The binder covered a largely hydrophobic surface near the N-terminus of a core-binding (CB) domain-containing protein from Lachnospiraceae, formed by two helices and the loop between them. The design was a helical minibinder of 63 residues. All structures and effects on binding described here were computed, not measured.

Target sequence: MNIRTNLIQSVIGALSGKADDKIIDLVQDVLIIQLNRYELNERCTEVAIRDDTAEGILGKYIATKRIEGKAETTLRRYREQNLALITYLGKHLNKITTNDIRFYLSVKRQRDKVSNRTLDGMRRCYASFFKWRHNQP

Starting binder sequence: SRYALDRLILPSAQEVLMLLLKKGQSIDTIRFVHDVFSSFIENEEIKRELQRFFDEVERLKNQ

Backbone model:
Amino acid sequence: MNIRTNLIQSVIGALSGKADDKIIDLVQDVLIIQLNRYELNERCTEVAIRDDTAEGILGKYIATKRIEGKAETTLRRYREQNLALITYLGKHLNKITTNDIRFYLSVKRQRDKVSNRTLDGMRRCYASFFKWRHNQP
Amino acid sequence: SRYALDRLILPSAQEVLMLLLKKGQSIDTIRFVHDVFSSFIENEEIKRELQRFFDEVERLKNQ
Repeated sequence: MNIRTNLIQSVIGALSGKADDKIIDLVQDVLIIQLNRYELNERCTEVAIRDDTAEGILGKYIATKRIEGKAETTLRRYREQNLALITYLGKHLNKITTNDIRFYLSVKRQRDKVSNRTLDGMRRCYASFFKWRHNQP
Repeated sequence: SRYALDRLILPSAQEVLMLLLKKGQSIDTIRFVHDVFSSFIENEEIKRELQRFFDEVERLKNQ
């Protein structure tokens, strides 16, 4: 049973016996339509990572850089930094813009008080991944 | 993340409340449905956002 079905059943259960059946049908229809428009994967994040997901694509990037001879400590940093960016933005890789990255960096500067040197390192890290991504077939 | 789930519940609840208003449902019915949706939201800021939306629906109902 997925999280969408569990939520719908719980809401309908709370309305049962107290709301008219026509109201219950309305609520159910709205929930089905609205929740189908978005992927609800809180429990699905425990499932195997698919190749076409952002994390799967990042894994391919890291494997490529390992073959190119990058050190394991560098690869761990690349993975952690890109995953943090992608998780924060919460959008498809194809929709992430330069302005999105600039926004994230401004948040990191203000919230975490990171140095300009650290921010430059983060910029170069993201640039490497997204340039590689754009060059993929 | 529970915040992401609460954010997805919010637009569904808002759409239901507006549809109930358009169908001429009583304020008691609309309030009950609002309270049910609110009970499934854990984030207090999102609860307050839904409450503000319900307050506006109630105001429109009284016009």

Each step mutated the parent sequence, meaning the best design up to that point. The first paired F37W with F40L, and the model expected diminished binding. In the binder's second helix, Phe37 had rested against target Val11, Val27 and Leu31, and Phe40 against target Ser10, Val11 and Ala14. The variant could not be placed reliably. Tryptophan may have crowded the space between the target helices, or leucine may have covered too little surface. The starting design remained the parent sequence.

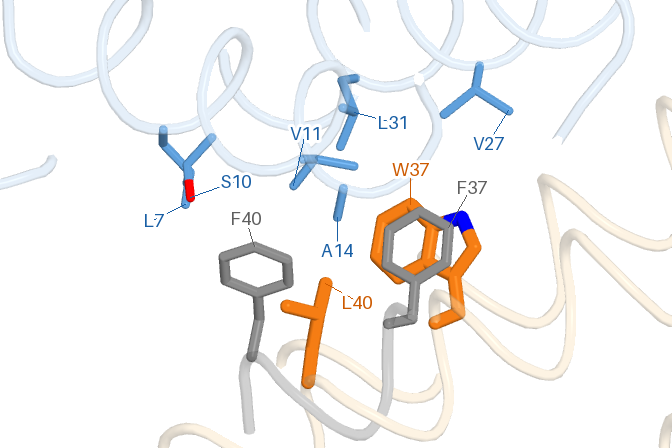
F37W and F40L near target Val11, Ala14, Val27 and Leu31, with old side chains gray, new ones orange and target residues blue. Throughout, dashed lines are the polar contacts of just the one model drawn; a bond that most other predictions lack is treated as absent in the text.

Variant E15Y with F40Y, scored against the target, showed a predicted gain in affinity. Binder Tyr15 kept the contact with target Val30 but gave up the glutamate's hydrogen bond to Gln34. Binder Tyr40 lay against target Ile3, Asn6, Leu7 and Ser10, hydrogen-bonding to Ser10 and the backbone of Asn6. A ring tipped with a hydroxyl plausibly suited this partly polar patch, although neither mutation was tested alone.

The binder also shifted: its Val16 moved from target Val30 to Leu31, its Leu20 moved from target Ile23 to Leu15, its Thr29 reached target Lys18, and its Phe32 left target Leu15. Both mutations were carried forward.

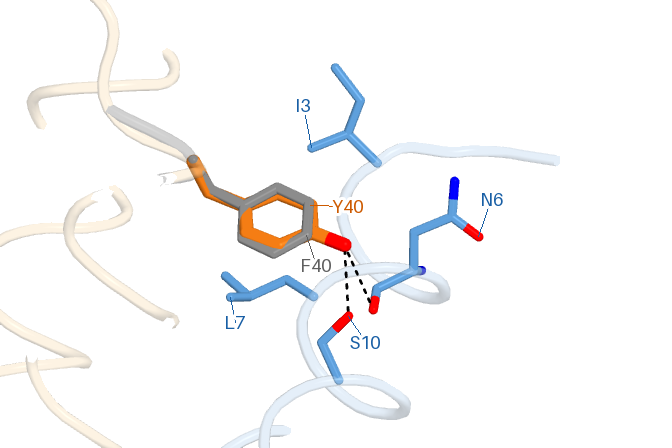
F40Y beside target Ile3, Asn6, Leu7 and Ser10, with the old binder laid onto the new pose.

Checked in silico, K23Y, Q25A and Y40F together looked like a major downgrade and were dropped. Binder Lys23 had touched target Ile23, and binder Gln25, in the adjoining loop, had touched target Ala19. No dependable arrangement emerged for the variant. Phenylalanine lacked the hydroxyl of Tyr40, a plausible cost, but the other mutations could also have contributed.

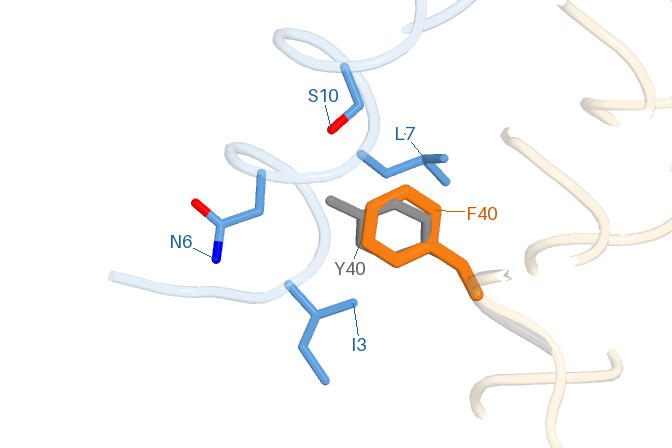
Y40F on the earlier pose, beside target Ile3, Asn6, Leu7 and Ser10.

Given R2Y and V16F, the model expected greatly diminished binding, and the parent sequence stood. Binder Arg2 had only grazed target Ile3, whereas binder Val16 had sat against target Val27 and Leu31. The new contacts were uncertain, but forcing a ring into a space fitted by valine seemed the likelier problem.

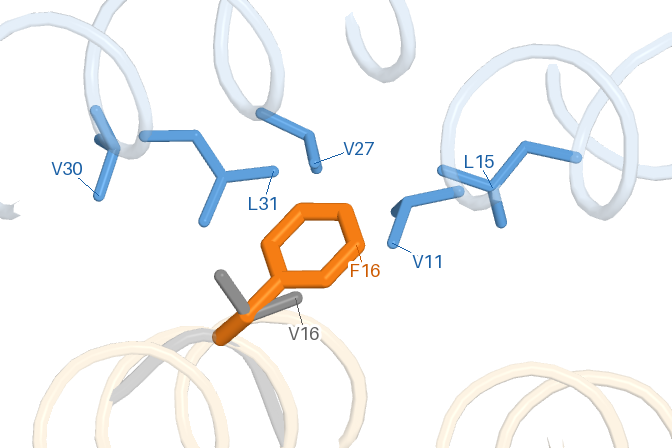
V16F on the earlier pose, among target Val11, Leu15, Val27, Val30 and Leu31.

Variant F37L showed a large loss in predicted affinity and was rejected. Binder Phe37 had bridged the target helices through Leu7, Val11 and Leu31, and with leucine there the model found no convincing fit. Since this mutation came alone, hydrophobic character was evidently not enough. The reach and flat face of the ring probably mattered.

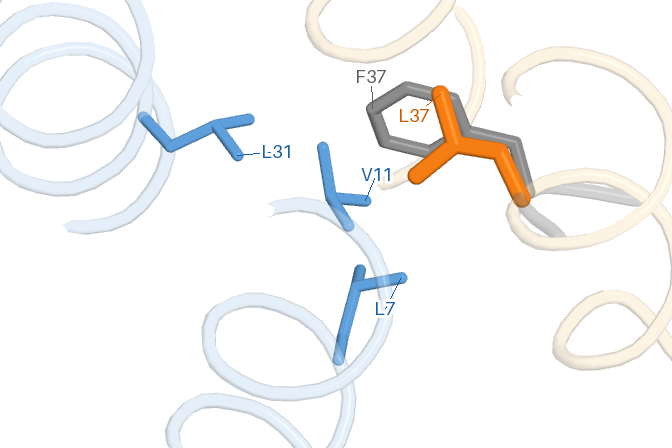
F37L on the earlier pose, facing target Leu7, Val11 and Leu31.

In silico, Y15Q with Y40F looked like a downgrade, so both tyrosines stayed. Binder Tyr15 had covered target Val30, while Tyr40 had hydrogen-bonded to target Asn6 and Ser10. The variant's position was unresolved. Losing the ring at one site or the hydroxyl at the other could have explained the decline.

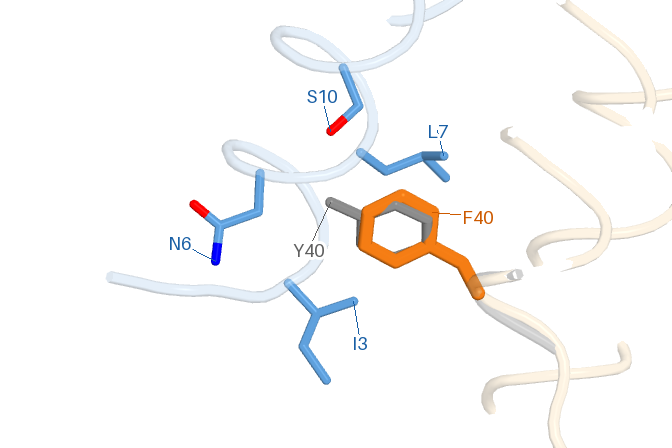
Y40F overlaid on the earlier pose, with target Ile3, Asn6, Leu7 and Ser10.

With A4I, Y15I and V16R, binding was expected to be much weaker, and none was kept. Binder Ala4 had made no lasting contact, but Tyr15 and Val16 had covered target Val27, Val30 and Leu31. The model could not settle on a complex. Burying a long, charged arginine among those aliphatic side chains was the most obvious suspect.

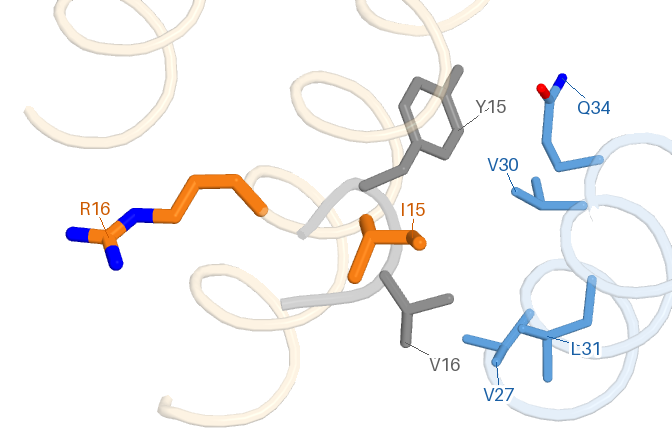
Y15I and V16R near target Val27, Val30, Leu31 and Gln34.

Variant V16Y with F32L gave a large computed loss in affinity and was discarded. Binder Val16 had met target Val27 and Leu31, and binder Phe32 had met target Ala14; their replacements could not be located with confidence. Every large residue tried at position 16 had now accompanied a steep decline, suggesting limited room, although none had been tried alone.

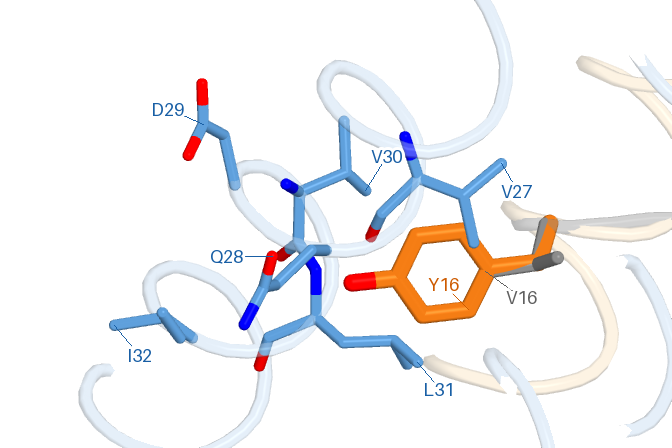
V16Y on the earlier pose, beside target Val27, Val30 and Leu31.

Checked in silico, L8Q looked like an upgrade and entered the parent sequence. Leu8, in the binder's first helix, had leaned on target Leu35 and Tyr38. Glutamine preserved those contacts and added hydrogen bonds to target Arg4 and the backbone of Leu35, while binder Leu5 gained contact with Arg4. The site apparently rewarded a side chain that could pack with its stem and pair with polar groups at its tip.

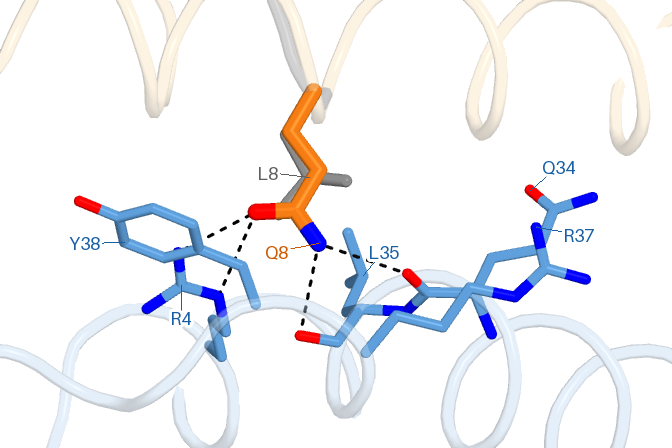
L8Q near target Arg4, Leu35 and Tyr38, with the old binder laid onto the new pose.

Given S12G and V36A, the model expected sharply reduced binding, and neither was retained. Binder Ser12 had hydrogen-bonded to target Gln34, and binder Val36 had rested on target Ser10 and Val11. No trustworthy placement remained. Both mutations removed interface atoms, and glycine may also have loosened the first helix.

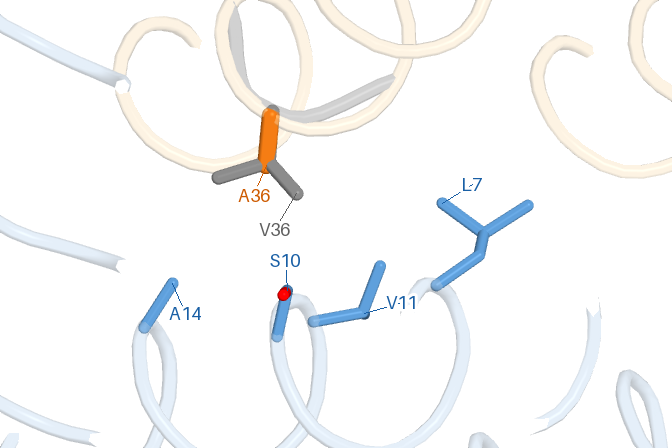
V36A on the earlier pose, near target Leu7, Ser10, Val11 and Ala14.

Variant R31Y with D35I showed essentially no change in predicted affinity, leaving the parent sequence in place. Neither position in the binder's second helix touched the target consistently before or after, although the pose moved. The added hydrophobic surface seemingly found no partner.

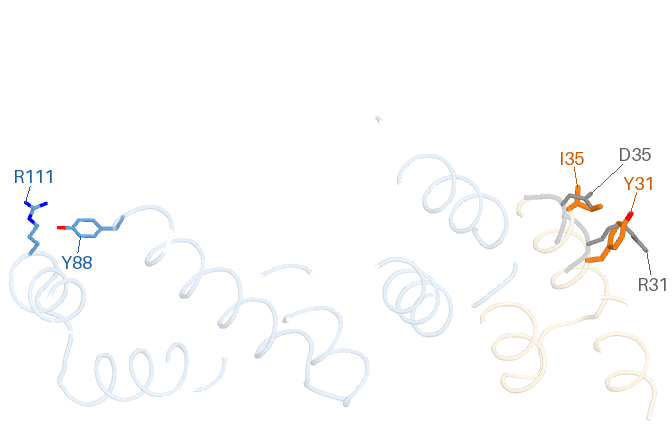
R31Y and D35I, shown with target Tyr88 and Arg111.

On computation, R2V, S39V and E42Y looked like a downgrade and were set aside. None of these binder positions held a stable target contact with either side chain. The pose shifted and binder Phe32 lost contact with target Lys18, but the contacts offered no clear explanation.

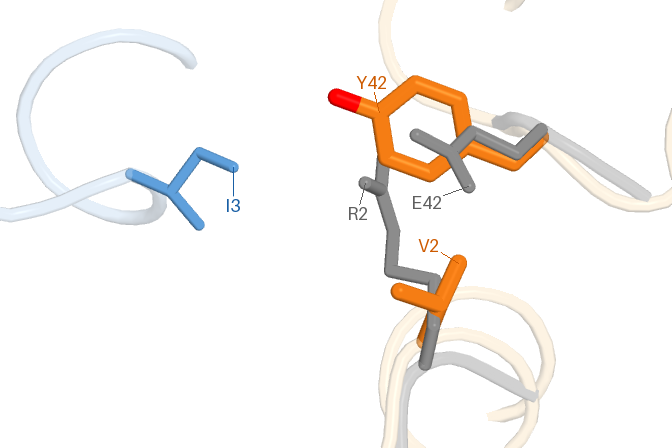
E42Y and R2V with target Ile3, the old binder laid onto the new pose.

Given V33I, the model expected roughly unaltered binding, so valine stayed. Binder Val33 had touched target Leu15, and isoleucine also reached Val11 and Ala14 in a shifted pose. There appeared to be room for an extra methyl group, but the wider contact brought no evident benefit.

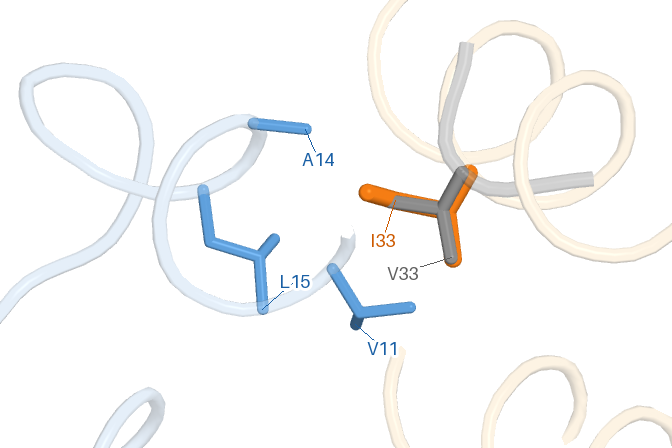
V33I against target Val11, Ala14 and Leu15.

The variant combining Q8A, S12T and Y40F showed a large modelled loss in affinity and was rejected. All three binder residues had made hydrogen bonds: Gln8 to target Arg4 and Leu35, Ser12 to Gln34, and Tyr40 to Asn6 and Ser10. The new complex was too uncertain to read, but stripping polar groups from positions 8 and 40 was a reasonable explanation.

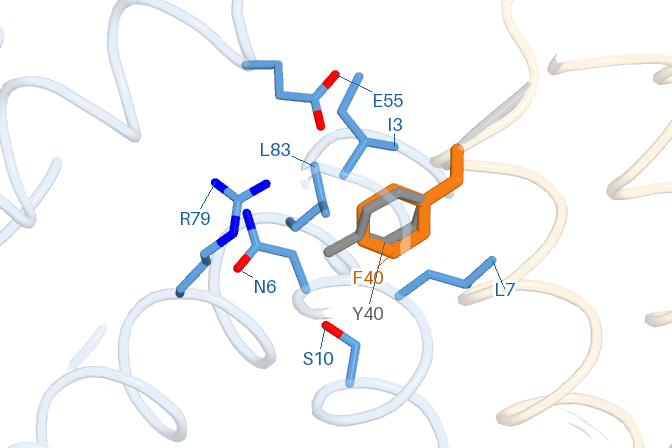
Y40F on the earlier pose, with target residues including Ile3, Asn6, Leu7 and Ser10.

The next step, Q8L with S12T and Y40F, looked like a severe downgrade in silico and was not kept. It too lacked a reliable pose. Binder Leu8 had previously fitted against target Leu35 and Tyr38, yet using it in place of alanine did not rescue this combination. Lost bulk at position 8 was therefore unlikely to be the whole explanation.

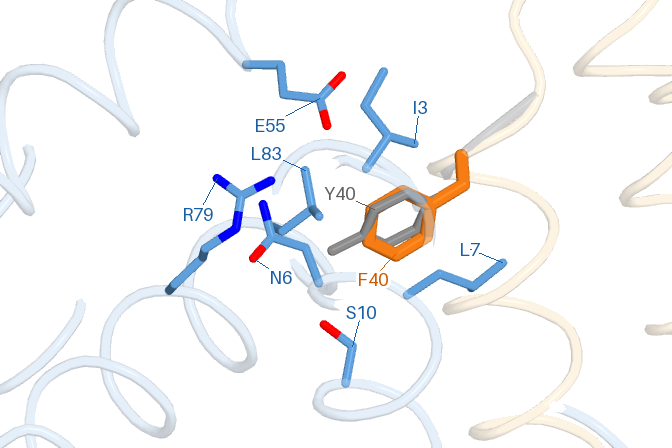
Y40F superimposed on the earlier pose, near target Ile3, Asn6, Leu7 and Ser10.

Given S12T, F32A and E56K, the model expected improved binding, and all three joined the parent sequence. Binder Thr12 traded the serine's hydrogen bond for packing against target Gln34 and Leu35, plausibly through its added methyl group. Binder Ala32 only brushed target Ala14 and Lys18, where phenylalanine had packed, and position 56 in the third helix stayed off the interface. As the pose shifted, binder Gln25 moved from target Ala19 to Ile23. No single mutation could be credited, but threonine was evidently acceptable with Gln8 and Tyr40 present.

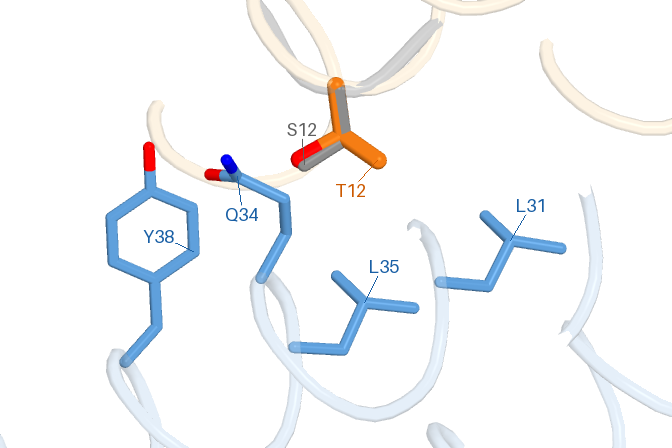
S12T near target Leu31, Gln34, Leu35 and Tyr38, with the old binder laid onto the new pose.

Variant V36S showed a predicted loss in affinity, and valine was retained. Serine still touched target Ser10 and Val11 and added a hydrogen bond to Ser10. However, binder Tyr40 lost its own bond to Ser10, binder Gln8 lost its bond to target Arg4, and binder Val16 left target Leu31. The new hydroxyl may have competed with Tyr40 while giving Val11 less hydrophobic cover.

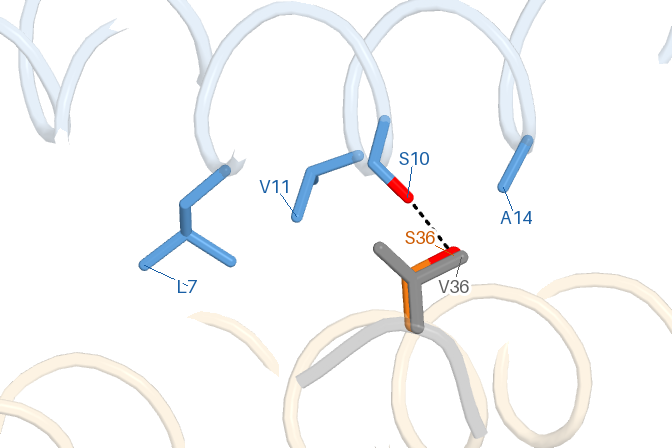
V36S beside target Leu7, Ser10, Val11 and Ala14.

Checked in silico, K23E with A32W looked like a downgrade and was not adopted. Binder Glu23 touched target Ile23 as lysine had, and binder Trp32 packed against target Ala14. Meanwhile, binder Gln25 returned from target Ile23 to Ala19, and binder Val16 lost target Leu31. The bulky ring may have disturbed nearby packing, although the charge reversal could not be excluded.

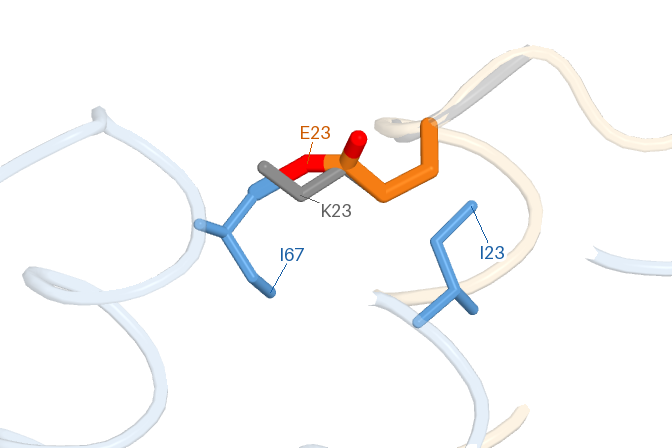
K23E with target Ile23 and Ile67, the old binder laid onto the new pose.

The best design carried L8Q, S12T, E15Y, F32A, F40Y and E56K. Its predicted binding was far better than that of the starting design, and its interface was modelled with moderate confidence.

Final binder sequence: SRYALDRQILPTAQYVLMLLLKKGQSIDTIRAVHDVFSSYIENEEIKRELQRFFDKVERLKNQ

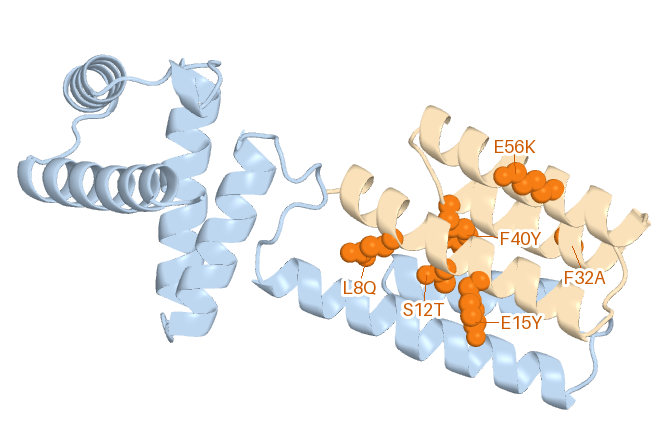
The whole final complex, with the target pale blue, the binder pale orange and side chains that differ from the start as orange spheres.

Overall, the predictions favored a closely fitted hydrophobic center with hydrogen bonds at its edge. At the center, binder Phe37 spanned target Leu7, Val11 and Leu31, while compact valines at binder positions 16 and 36 met one target helix each. Binder Ile9, Tyr15, Leu19, Leu20 and Val33 extended that cover. At the edge, binder Gln8 bonded to target Arg4 and, in the final model, the backbone of Tyr38, while binder Tyr40 bonded to target Ser10 and the backbone of Asn6. Threonine fitted binder position 12, and position 32 did not need a ring.

The evidence was cleanest for Gln8, Val36 and Phe37, where single mutations showed that the predictions disfavored leucine at 8, serine at 36 and leucine at 37. Combined mutations also argued against large or charged residues at 16, glycine at 12 and removal of the Tyr40 hydroxyl. Adding hydrophobic residues outside the interface brought no predicted gain.